The target is an MBL fold metallo-hydrolase from Bacteria candidate phyla.

Target sequence: MKILPIAFDSLGVRSMATYVETKDIRIFIDPGVSVSPDRYSLPPHRIELDRHQEMCKAIKHWVSVSDIIIITHYHYDHHNPDEQDMYDAKDIFLKHPREFINQSQKQRAAALLSMIESCAKTINIADGQTFTFGNTRVIFSEPVFHGLSARLGYVIEVFIEDNNKFVFTSDVQGPLNDEAVNFIIDKAPDEIIIDGPATYLLGSHYKKNDINLAIENLGKIISNTPVKKFVVDHHLLRDLNWRDYITGLGEIRQGVSVCSAAVYLGKTEEIFEARRKELYKGISCE

Starting minibinder, the first reference: MSGHPLKLFRVKFVMLSGTSETLEVDATIHGEAKLEAAELYKREQGKTMNFDDVDDVDIIPLGLR

Predicted complex (target, then binder):
Amino acid sequence: MKILPIAFDSLGVRSMATYVETKDIRIFIDPGVSVSPDRYSLPPHRIELDRHQEMCKAIKHWVSVSDIIIITHYHYDHHNPDEQDMYDAKDIFLKHPREFINQSQKQRAAALLSMIESCAKTINIADGQTFTFGNTRVIFSEPVFHGLSARLGYVIEVFIEDNNKFVFTSDVQGPLNDEAVNFIIDKAPDEIIIDGPATYLLGSHYKKNDINLAIENLGKIISNTPVKKFVVDHHLLRDLNWRDYITGLGEIRQGVSVCSAAVYLGKTEEIFEARRKELYKGISCE
Amino acid sequence: MSGHPLKLFRVKFVMLSGTSETLEVDATIHGEAKLEAAELYKREQGKTMNFDDVDDVDIIPLGLR
Repeated sequence: MKILPIAFDSLGVRSMATYVETKDIRIFIDPGVSVSPDRYSLPPHRIELDRHQEMCKAIKHWVSVSDIIIITHYHYDHHNPDEQDMYDAKDIFLKHPREFINQSQKQRAAALLSMIESCAKTINIADGQTFTFGNTRVIFSEPVFHGLSARLGYVIEVFIEDNNKFVFTSDVQGPLNDEAVNFIIDKAPDEIIIDGPATYLLGSHYKKNDINLAIENLGKIISNTPVKKFVVDHHLLRDLNWRDYITGLGEIRQGVSVCSAAVYLGKTEEIFEARRKELYKGISCE
Repeated sequence: MSGHPLKLFRVKFVMLSGTSETLEVDATIHGEAKLEAAELYKREQGKTMNFDDVDDVDIIPLGLR
């Protein structure tokens, strides 16, 4: 199994866009990318806008060589509502567009379906389903909360198995609920890409106890799975001090590597949104 | 953005308080519309929107310009 992070917060943009290849199938997960309009009272820096454009092109390229597209939810950093050609002749697997979904995402899902229904090869509801492609299994979780509650809607987690076991969590923001944790532990992955807690929202969206629960759940996943590559990114990488929150995780069990998507790729971390002040001062973020 | 015509978009920022801010902007794609709406808000209100207070955003194309 080849797992290739394409666009992530550690690569300079808001995304979890991931390409997965087995001997049987080529899969693209969450082909969306965005930038925050405001951080520290500053608009996006030109470096962020240039990276966003670069990542749009990279996502489009890797989708073009994929057989299937998976959309785990309808936030704009997880799907593309503008590029109809991206979905042309693809088998598309969607978080349920009408059930276990908040009102704004339901509207985005309807708009996406309207755009792609005439050009997609197939459109499939993924929630709680299993699909088999030769010796490759793809298993979707039941809907789980996007963070603390149903307020931000639901996501589906993705399990992909050939000779290796991989979990992609989508926007679990921690995770902060037992259903999200239990799916990961039950699948016993060798590699995981997980959305970490949104520590940069501490004091507004989150209390200290919510962050502590998320860190405890990350540790529980490491303790109760054979995971070797533990890629934590996305919401966590919007905080300049993100490593301080996960300091003990790499020591819980021998043979686990805890890193960002950039480090997983052997690349320099480029957390441009978190470093937007430094970008405007001309300070290097490398 | 290249290859997309200029459109009018309605952008609705839904706040954690449950209130909303709605703006109409010219843009070519959804991502640009969100950025243009944030800048328009800044010009009209004399302050930036605190995105830590934004719960969700809806971006609806209304038609070609």

Every structure and every effect on binding described here is computed, not measured.

## Position 51

The first mutant changes binder Phe51 to Tyr, and predicted binding is greatly improved. The phenylalanine, in a loop, rests against the target's Pro37 and Asp38. Tyrosine keeps this packing and adds a hydrogen bond from its backbone to Asp38. Elsewhere, binder Lys34 gains a hydrogen bond to the backbone of target Val35, and binder Asp58 gains one to target Ser104. None of these bonds uses the new hydroxyl, so the benefit may come from better seating of the binder as a whole. This mutant becomes the reference.

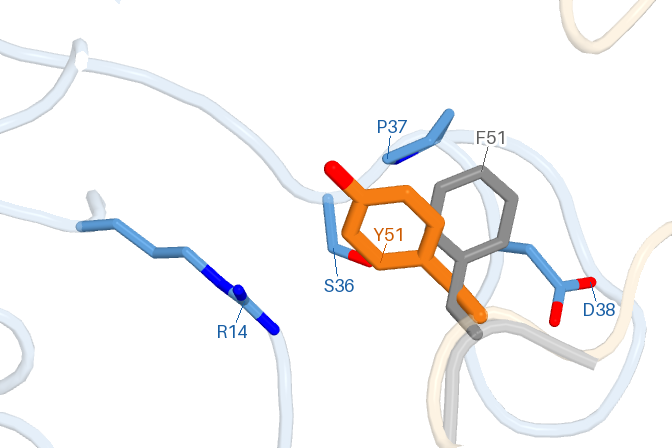
Phe51 to Tyr, with the old side chain in gray, the new one in orange, and target Arg14, Ser36, Pro37 and Asp38 in blue. Only one of the repeated predictions is pictured each time, with dashes for its possible hydrogen bonds; the text counts only contacts that most of the models share.

## Positions 38 and 56

With Ala38 to Leu and Asp56 to Tyr, predicted binding is greatly reduced. In the binder's first helix, Leu38 meets target Pro37 just as alanine does. In the third strand, Tyr56 lies against target Ser104 but gives up the aspartate's hydrogen bond to it and the salt bridge to target Arg108. The binder also shifts, losing contacts with target Val35 and His205. Either the lost charge or the added bulk could be responsible.

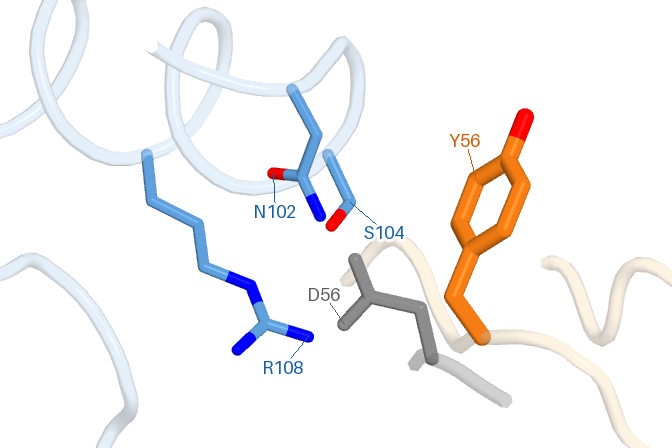
Asp56 to Tyr, beside target Asn102, Ser104 and Arg108.

## Positions 52 and 60

Pairing Asp52 to Ala with Ile60 to Asn sharply reduces predicted binding. Asp52, a loop residue, leans on target Leu201 while its backbone hydrogen-bonds to target His205. Alanine keeps the bond but loses the packing. Asn60 lacks the isoleucine's marginal contact with target Gln107, and the bond from binder Asp58 to target Ser104 disappears. The effects of the two replacements cannot be separated, and neither is kept.

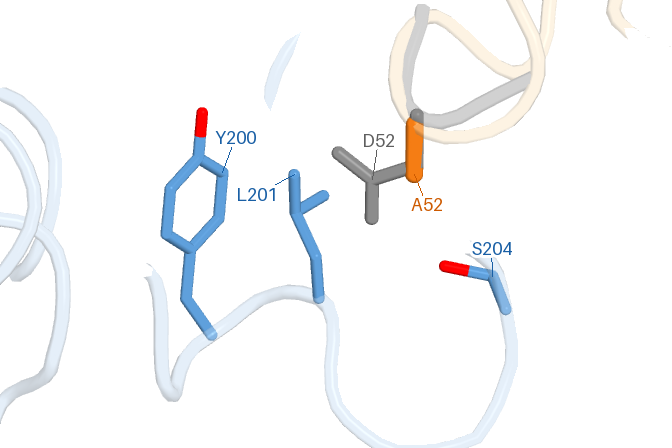
Asp52 to Ala, with target Tyr200, Leu201 and Ser204.

## Position 1

Met1 to Glu leaves predicted binding essentially unchanged. The binder's terminal methionine only grazes target Gln53, and glutamate finds no lasting partner. Little is lost or gained at the interface, and the reference keeps Met1.

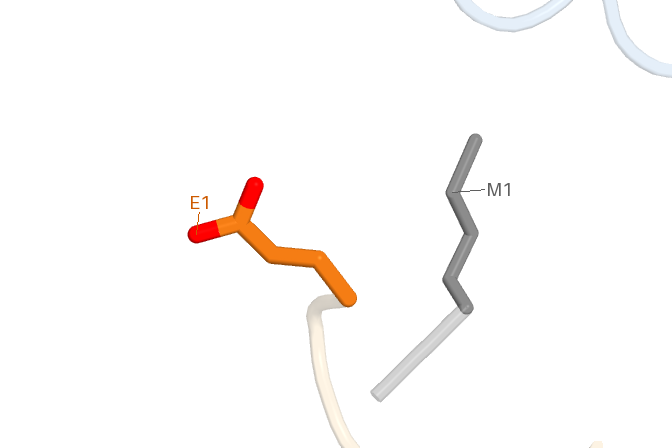
Met1 to Glu, with the old binder laid onto the new pose and no target residue near enough to draw.

## Positions 56, 59 and 60

This mutant combines Asp56 to Ala, Ile59 to Ala and Ile60 to Arg, and its predicted binding is greatly reduced. No reliable bound arrangement emerges, so only the old contacts can be read. In the reference, Asp56 engages target Ser104 and Arg108, and Ile59 lies against target Tyr76. Trimming both plausibly deprives the third strand of polar and nonpolar support at once, although Arg60 may also contribute.

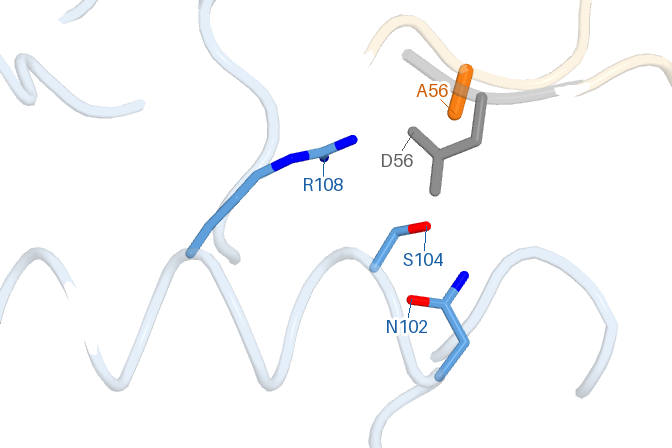
Asp56 to Ala, with the mutant laid onto the reference pose near target Asn102, Ser104 and Arg108.

## Position 52

On its own, Asp52 to Thr greatly reduces predicted binding. Threonine still touches target Leu201, but the backbone hydrogen bond to target His205 is gone, as is the bond between binder Asp58 and target Ser104. Threonine branches close to the main chain and may favor a different loop conformation. A side-chain replacement can thus cost a bond made by the backbone.

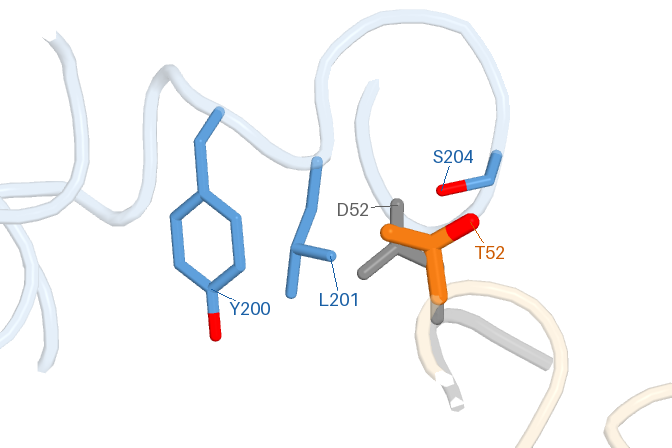
Asp52 to Thr, near target Tyr200, Leu201 and Ser204.

## Positions 35, 56 and 59

When Leu35 to Ala, Asp56 to Pro and Ile59 to Leu are made together, predicted binding is severely reduced. The mutant cannot be placed on the target with confidence. In the reference, Leu35 extends from the helix to a nonpolar patch of target Val35, Pro37 and Pro44, which alanine is probably too short to cover. Proline removes the charge that pairs with target Arg108 and generally suits strands poorly. No single replacement can be blamed.

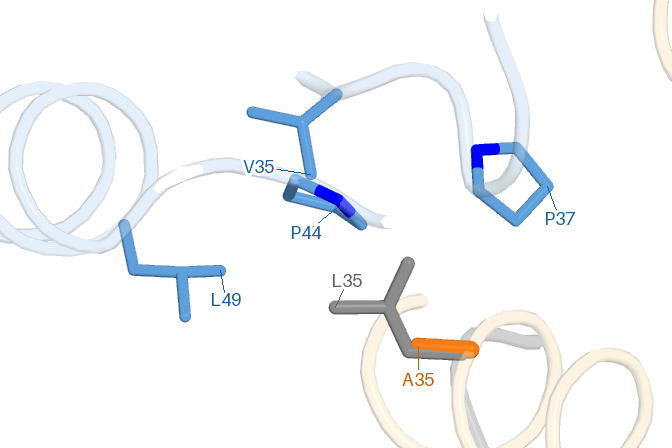
Leu35 to Ala, with the mutant laid onto the reference pose beside target Val35, Pro37, Pro44 and Leu49.

## Position 59

Ile59 to Val reduces predicted binding. Both residues pack against target Tyr76 and hydrogen-bond to it through their backbone, although neighboring binder Asp58 loses its bond to target Ser104. Valine is one carbon smaller and may cover the aromatic ring less fully. Isoleucine stays in the reference.

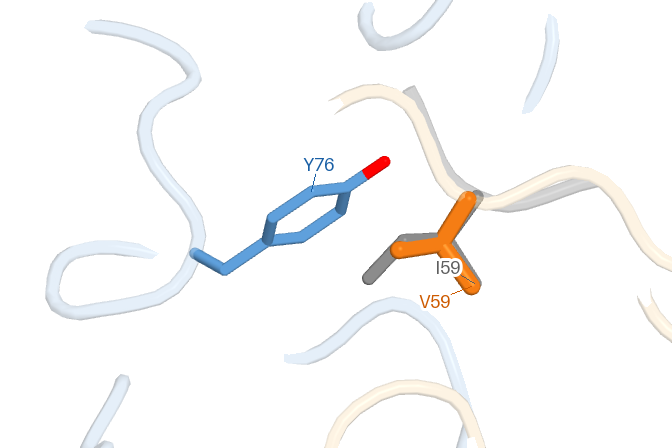
Ile59 to Val, against target Tyr76.

## Positions 34, 52 and 56

For the combination of Lys34 to Trp, Asp52 to Gln and Asp56 to Leu, predicted binding is reduced. Trp34 stays against target Pro37 but lacks the lysine's bond to the backbone of target Val35. Leu56 touches target Ser104 but can neither hydrogen-bond to it nor pair with target Arg108. Binder Tyr51 also loses its bond to target Asp38. Gln52 trades packing on target Leu201 for a bond to the backbone of target Tyr200, which apparently does not offset these polar losses.

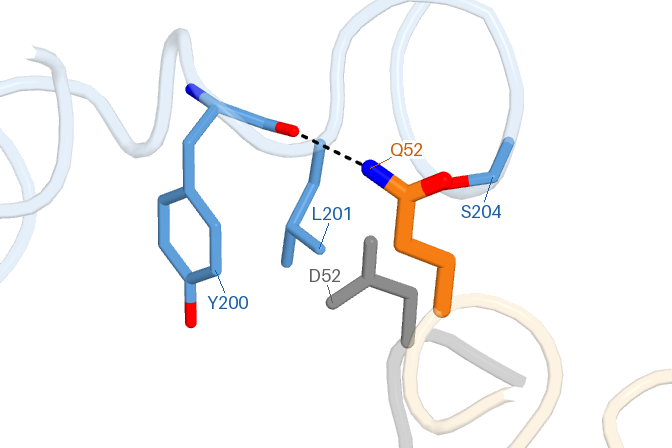
Asp52 to Gln, with target Tyr200, Leu201 and Ser204.

## Positions 4 and 60

His4 to Tyr, together with Ile60 to Glu, gives greatly reduced predicted binding. His4, in a loop near the binder's start, touches target Asp82 and hydrogen-bonds to target Glu83, whereas tyrosine merely rests against Glu83. Glu60 has no stable contact. The lost bond to this acidic patch is a plausible cause, but the new charge at position 60 cannot be excluded.

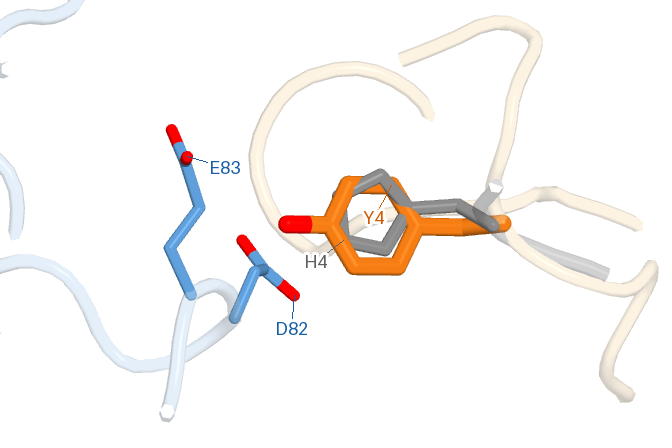
His4 to Tyr, beside target Asp82 and Glu83.

## Positions 39 and 55

With Glu39 to Leu and Asp55 to Leu, predicted binding is improved. Position 39, in the helix, goes from brushing target Pro43 to having no lasting contact. In the third strand, Leu55 exchanges a salt bridge with target Arg151 for packing against both Arg151 and its neighbor Leu152. Binder Leu16 gains a backbone hydrogen bond to Arg151, while binder Asp56 loses its bond to target Ser104.

Arginine has a nonpolar stem as well as a charged tip, so a hydrophobic partner may suit this site, though the removal of Glu39 could also help. Both replacements enter the reference.

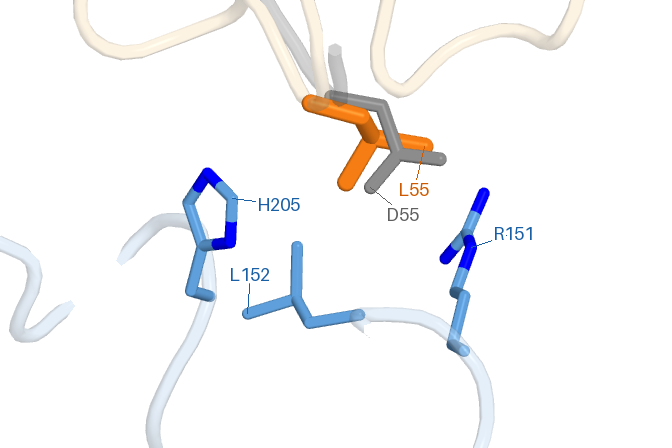
Asp55 to Leu, with target Arg151, Leu152 and His205.

## Positions 52 and 55

Asp52 to Gln is now paired with Leu55 to Glu, and predicted binding is greatly reduced. Glu55 retains the packing on target Arg151 and Leu152 and restores a salt bridge to Arg151. Gln52 bonds to the backbone of target Tyr200 but loses its own backbone bond to target His205, as threonine does. That loss, or the cost of partly burying the glutamate, may outweigh the salt bridge.

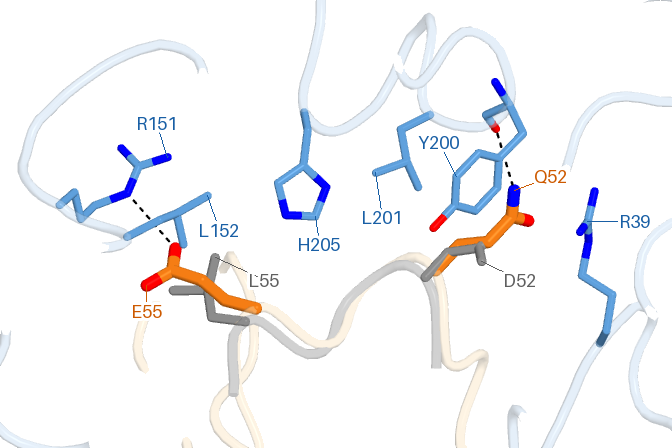
Asp52 to Gln and Leu55 to Glu, among target Arg151, Leu152, Tyr200, Leu201 and His205.

## Position 57

Changing Val57 to Tyr reduces predicted binding. Either residue touches target Tyr76 and makes a backbone hydrogen bond to target Arg108, so the local contacts do not explain the result. The larger ring may disturb the fit elsewhere: binder Tyr51 loses its bond to target Asp38, and target Ser104 bonds to binder Asp56 in place of Asp58.

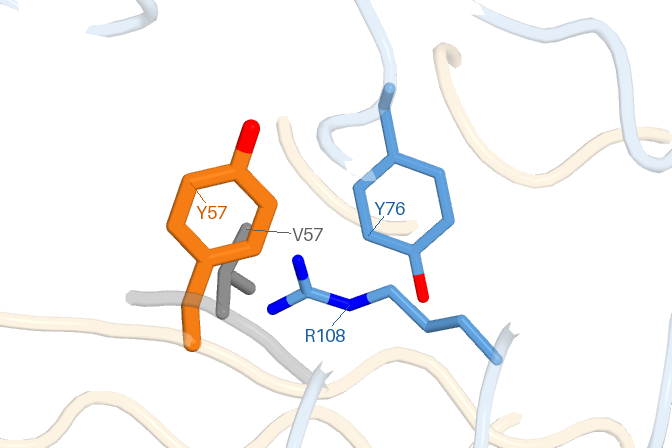
Val57 to Tyr, near target Tyr76 and Arg108.

## Position 31

Gly31 to Leu improves predicted binding. The glycine, in the first helix, makes only a glancing contact with target Asp82, whereas leucine reaches target Val35 and His52. Binder Lys34 and Asp56 gain hydrogen bonds to target Ser34 and Asn102, respectively, although binder Leu35 leaves Val35 and binder Thr48 loses a bond to target Asp38. Leucine probably fills unused space, and it also favors a helix more than glycine does. This mutant is the new reference.

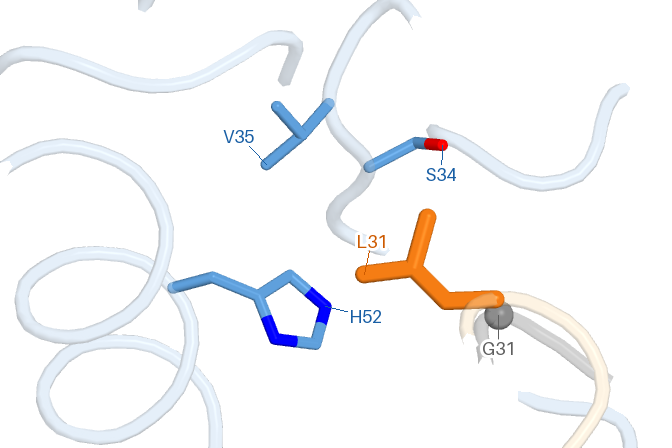
Gly31 to Leu, with target Ser34, Val35 and His52.

## Position 4

After His4 to Arg, predicted binding is about the same. Arginine stays against target Asp82, hydrogen-bonds to its backbone and forms a salt bridge with target Glu83. The cost of ordering and desolvating a long, charged side chain may cancel these gains. The reference retains histidine.

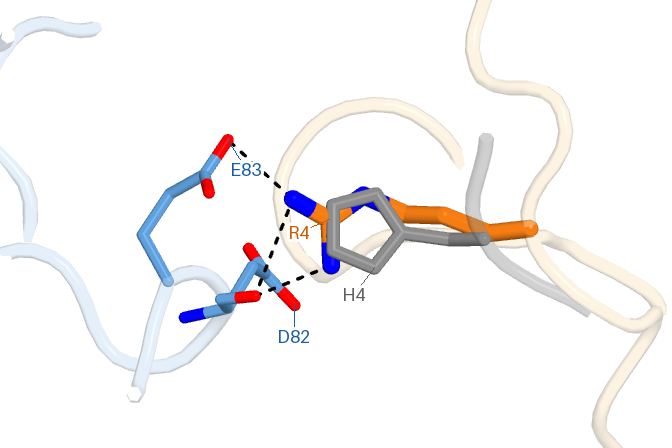
His4 to Arg, beside target Asp82 and Glu83.

## Positions 14, 16 and 52

The mutant carrying Val14 to Ile, Leu16 to Trp and Asp52 to Asn shows improved predicted binding. Ile14, in the first strand, just reaches target Ser104. Trp16, in a loop, keeps the backbone bond to target Arg151 and extends its packing from target His205 to Tyr206. Asn52, close to aspartate in shape, preserves the backbone bond to His205 and touches target Tyr200 as well as Leu201. Binder Asp53 gains a bond to His205, while binder Asp56 loses contact with target Asn102 and Ser104.

Broader coverage around His205 may explain the gain, but no replacement is tested alone. All three join the reference.

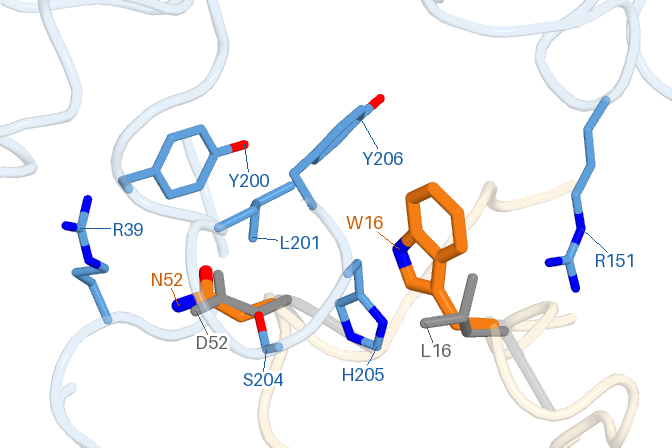
Asp52 to Asn and Leu16 to Trp, among target Arg151, Tyr200, Leu201, His205 and Tyr206.

## Positions 30, 52 and 58

Together, His30 to Tyr, Asn52 to Tyr and Asp58 to Gln reduce predicted binding. Tyr30 keeps the helix against target Tyr76, Pro81 and Asp82 but loses the side-chain hydrogen bond to Asp82. Gln58 bonds to target Ser104 and Gln107 but forfeits a salt bridge with target Arg108. Tyr52 retains the asparagine's contacts and adds target Arg39, while binder Trp16 rearranges and binder Asp53 loses its bond to target His205. The lost polar interactions may matter more than the added contacts, and the reference stands.

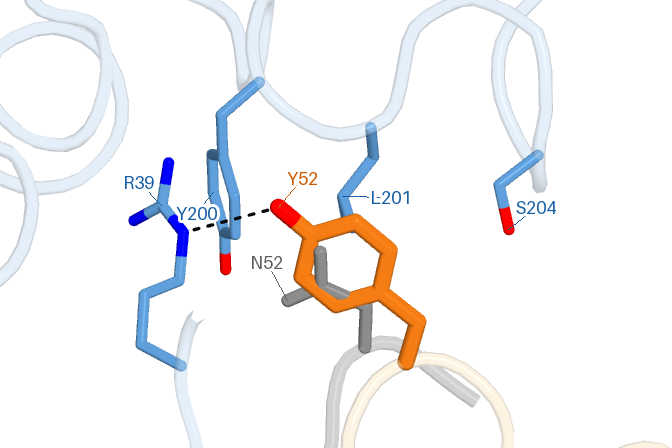
Asn52 to Tyr, with target Arg39, Tyr200, Leu201 and Ser204.

## What the target favors

The best design of the series carries Val14 to Ile, Leu16 to Trp, Gly31 to Leu, Glu39 to Leu, Phe51 to Tyr, Asp52 to Asn and Asp55 to Leu. Its predicted binding is greatly improved over the start, and its interface is modelled with confidence.

Final sequence: MSGHPLKLFRVKFIMWSGTSETLEVDATIHLEAKLEAALLYKREQGKTMNYNDVLDVDIIPLGLR

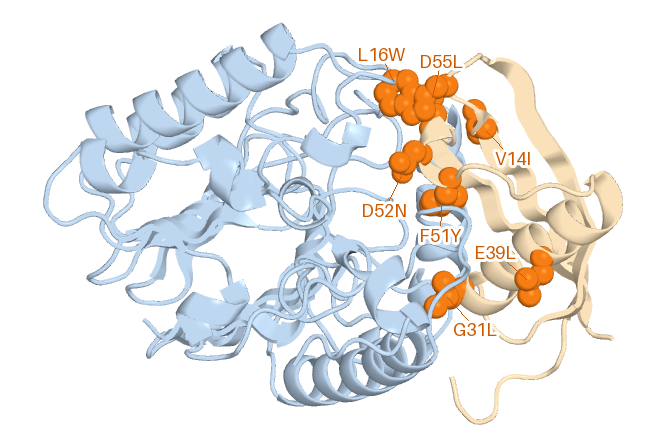
The whole final complex, with the target in pale blue, the binder in pale orange and the side chains that differ from the start as orange spheres.

Along the binder's third strand, the predictions favor a mix of nonpolar and acidic side chains: Leu55 against target Arg151 and Leu152, Val57 and Ile59 against target Tyr76, and aspartates at 56 and 58 paired with target Arg108. In the helix, they favor leucines at 31 and 35 to cover target Val35, Pro37, Pro44 and His52, with His30 and Lys34 supplying hydrogen bonds.

In the binder's loops, the preferred residues are Tyr51 against target Pro37 and Asp38, Trp16 against target His205 and Tyr206, and histidine or arginine at position 4 facing target Glu83. Position 52 fares best with a compact asparagine or aspartate that keeps both the packing on target Leu201 and the backbone bond to target His205.

Single replacements argue against threonine at 52, tyrosine at 57 and the shorter valine at 59. Every mutant that removes Asp56 or Asp58 also has reduced predicted binding, though always alongside other replacements. Overall, the predictions favor adding nonpolar packing while preserving the salt bridges to target Arg108 and the binder's backbone hydrogen bonds.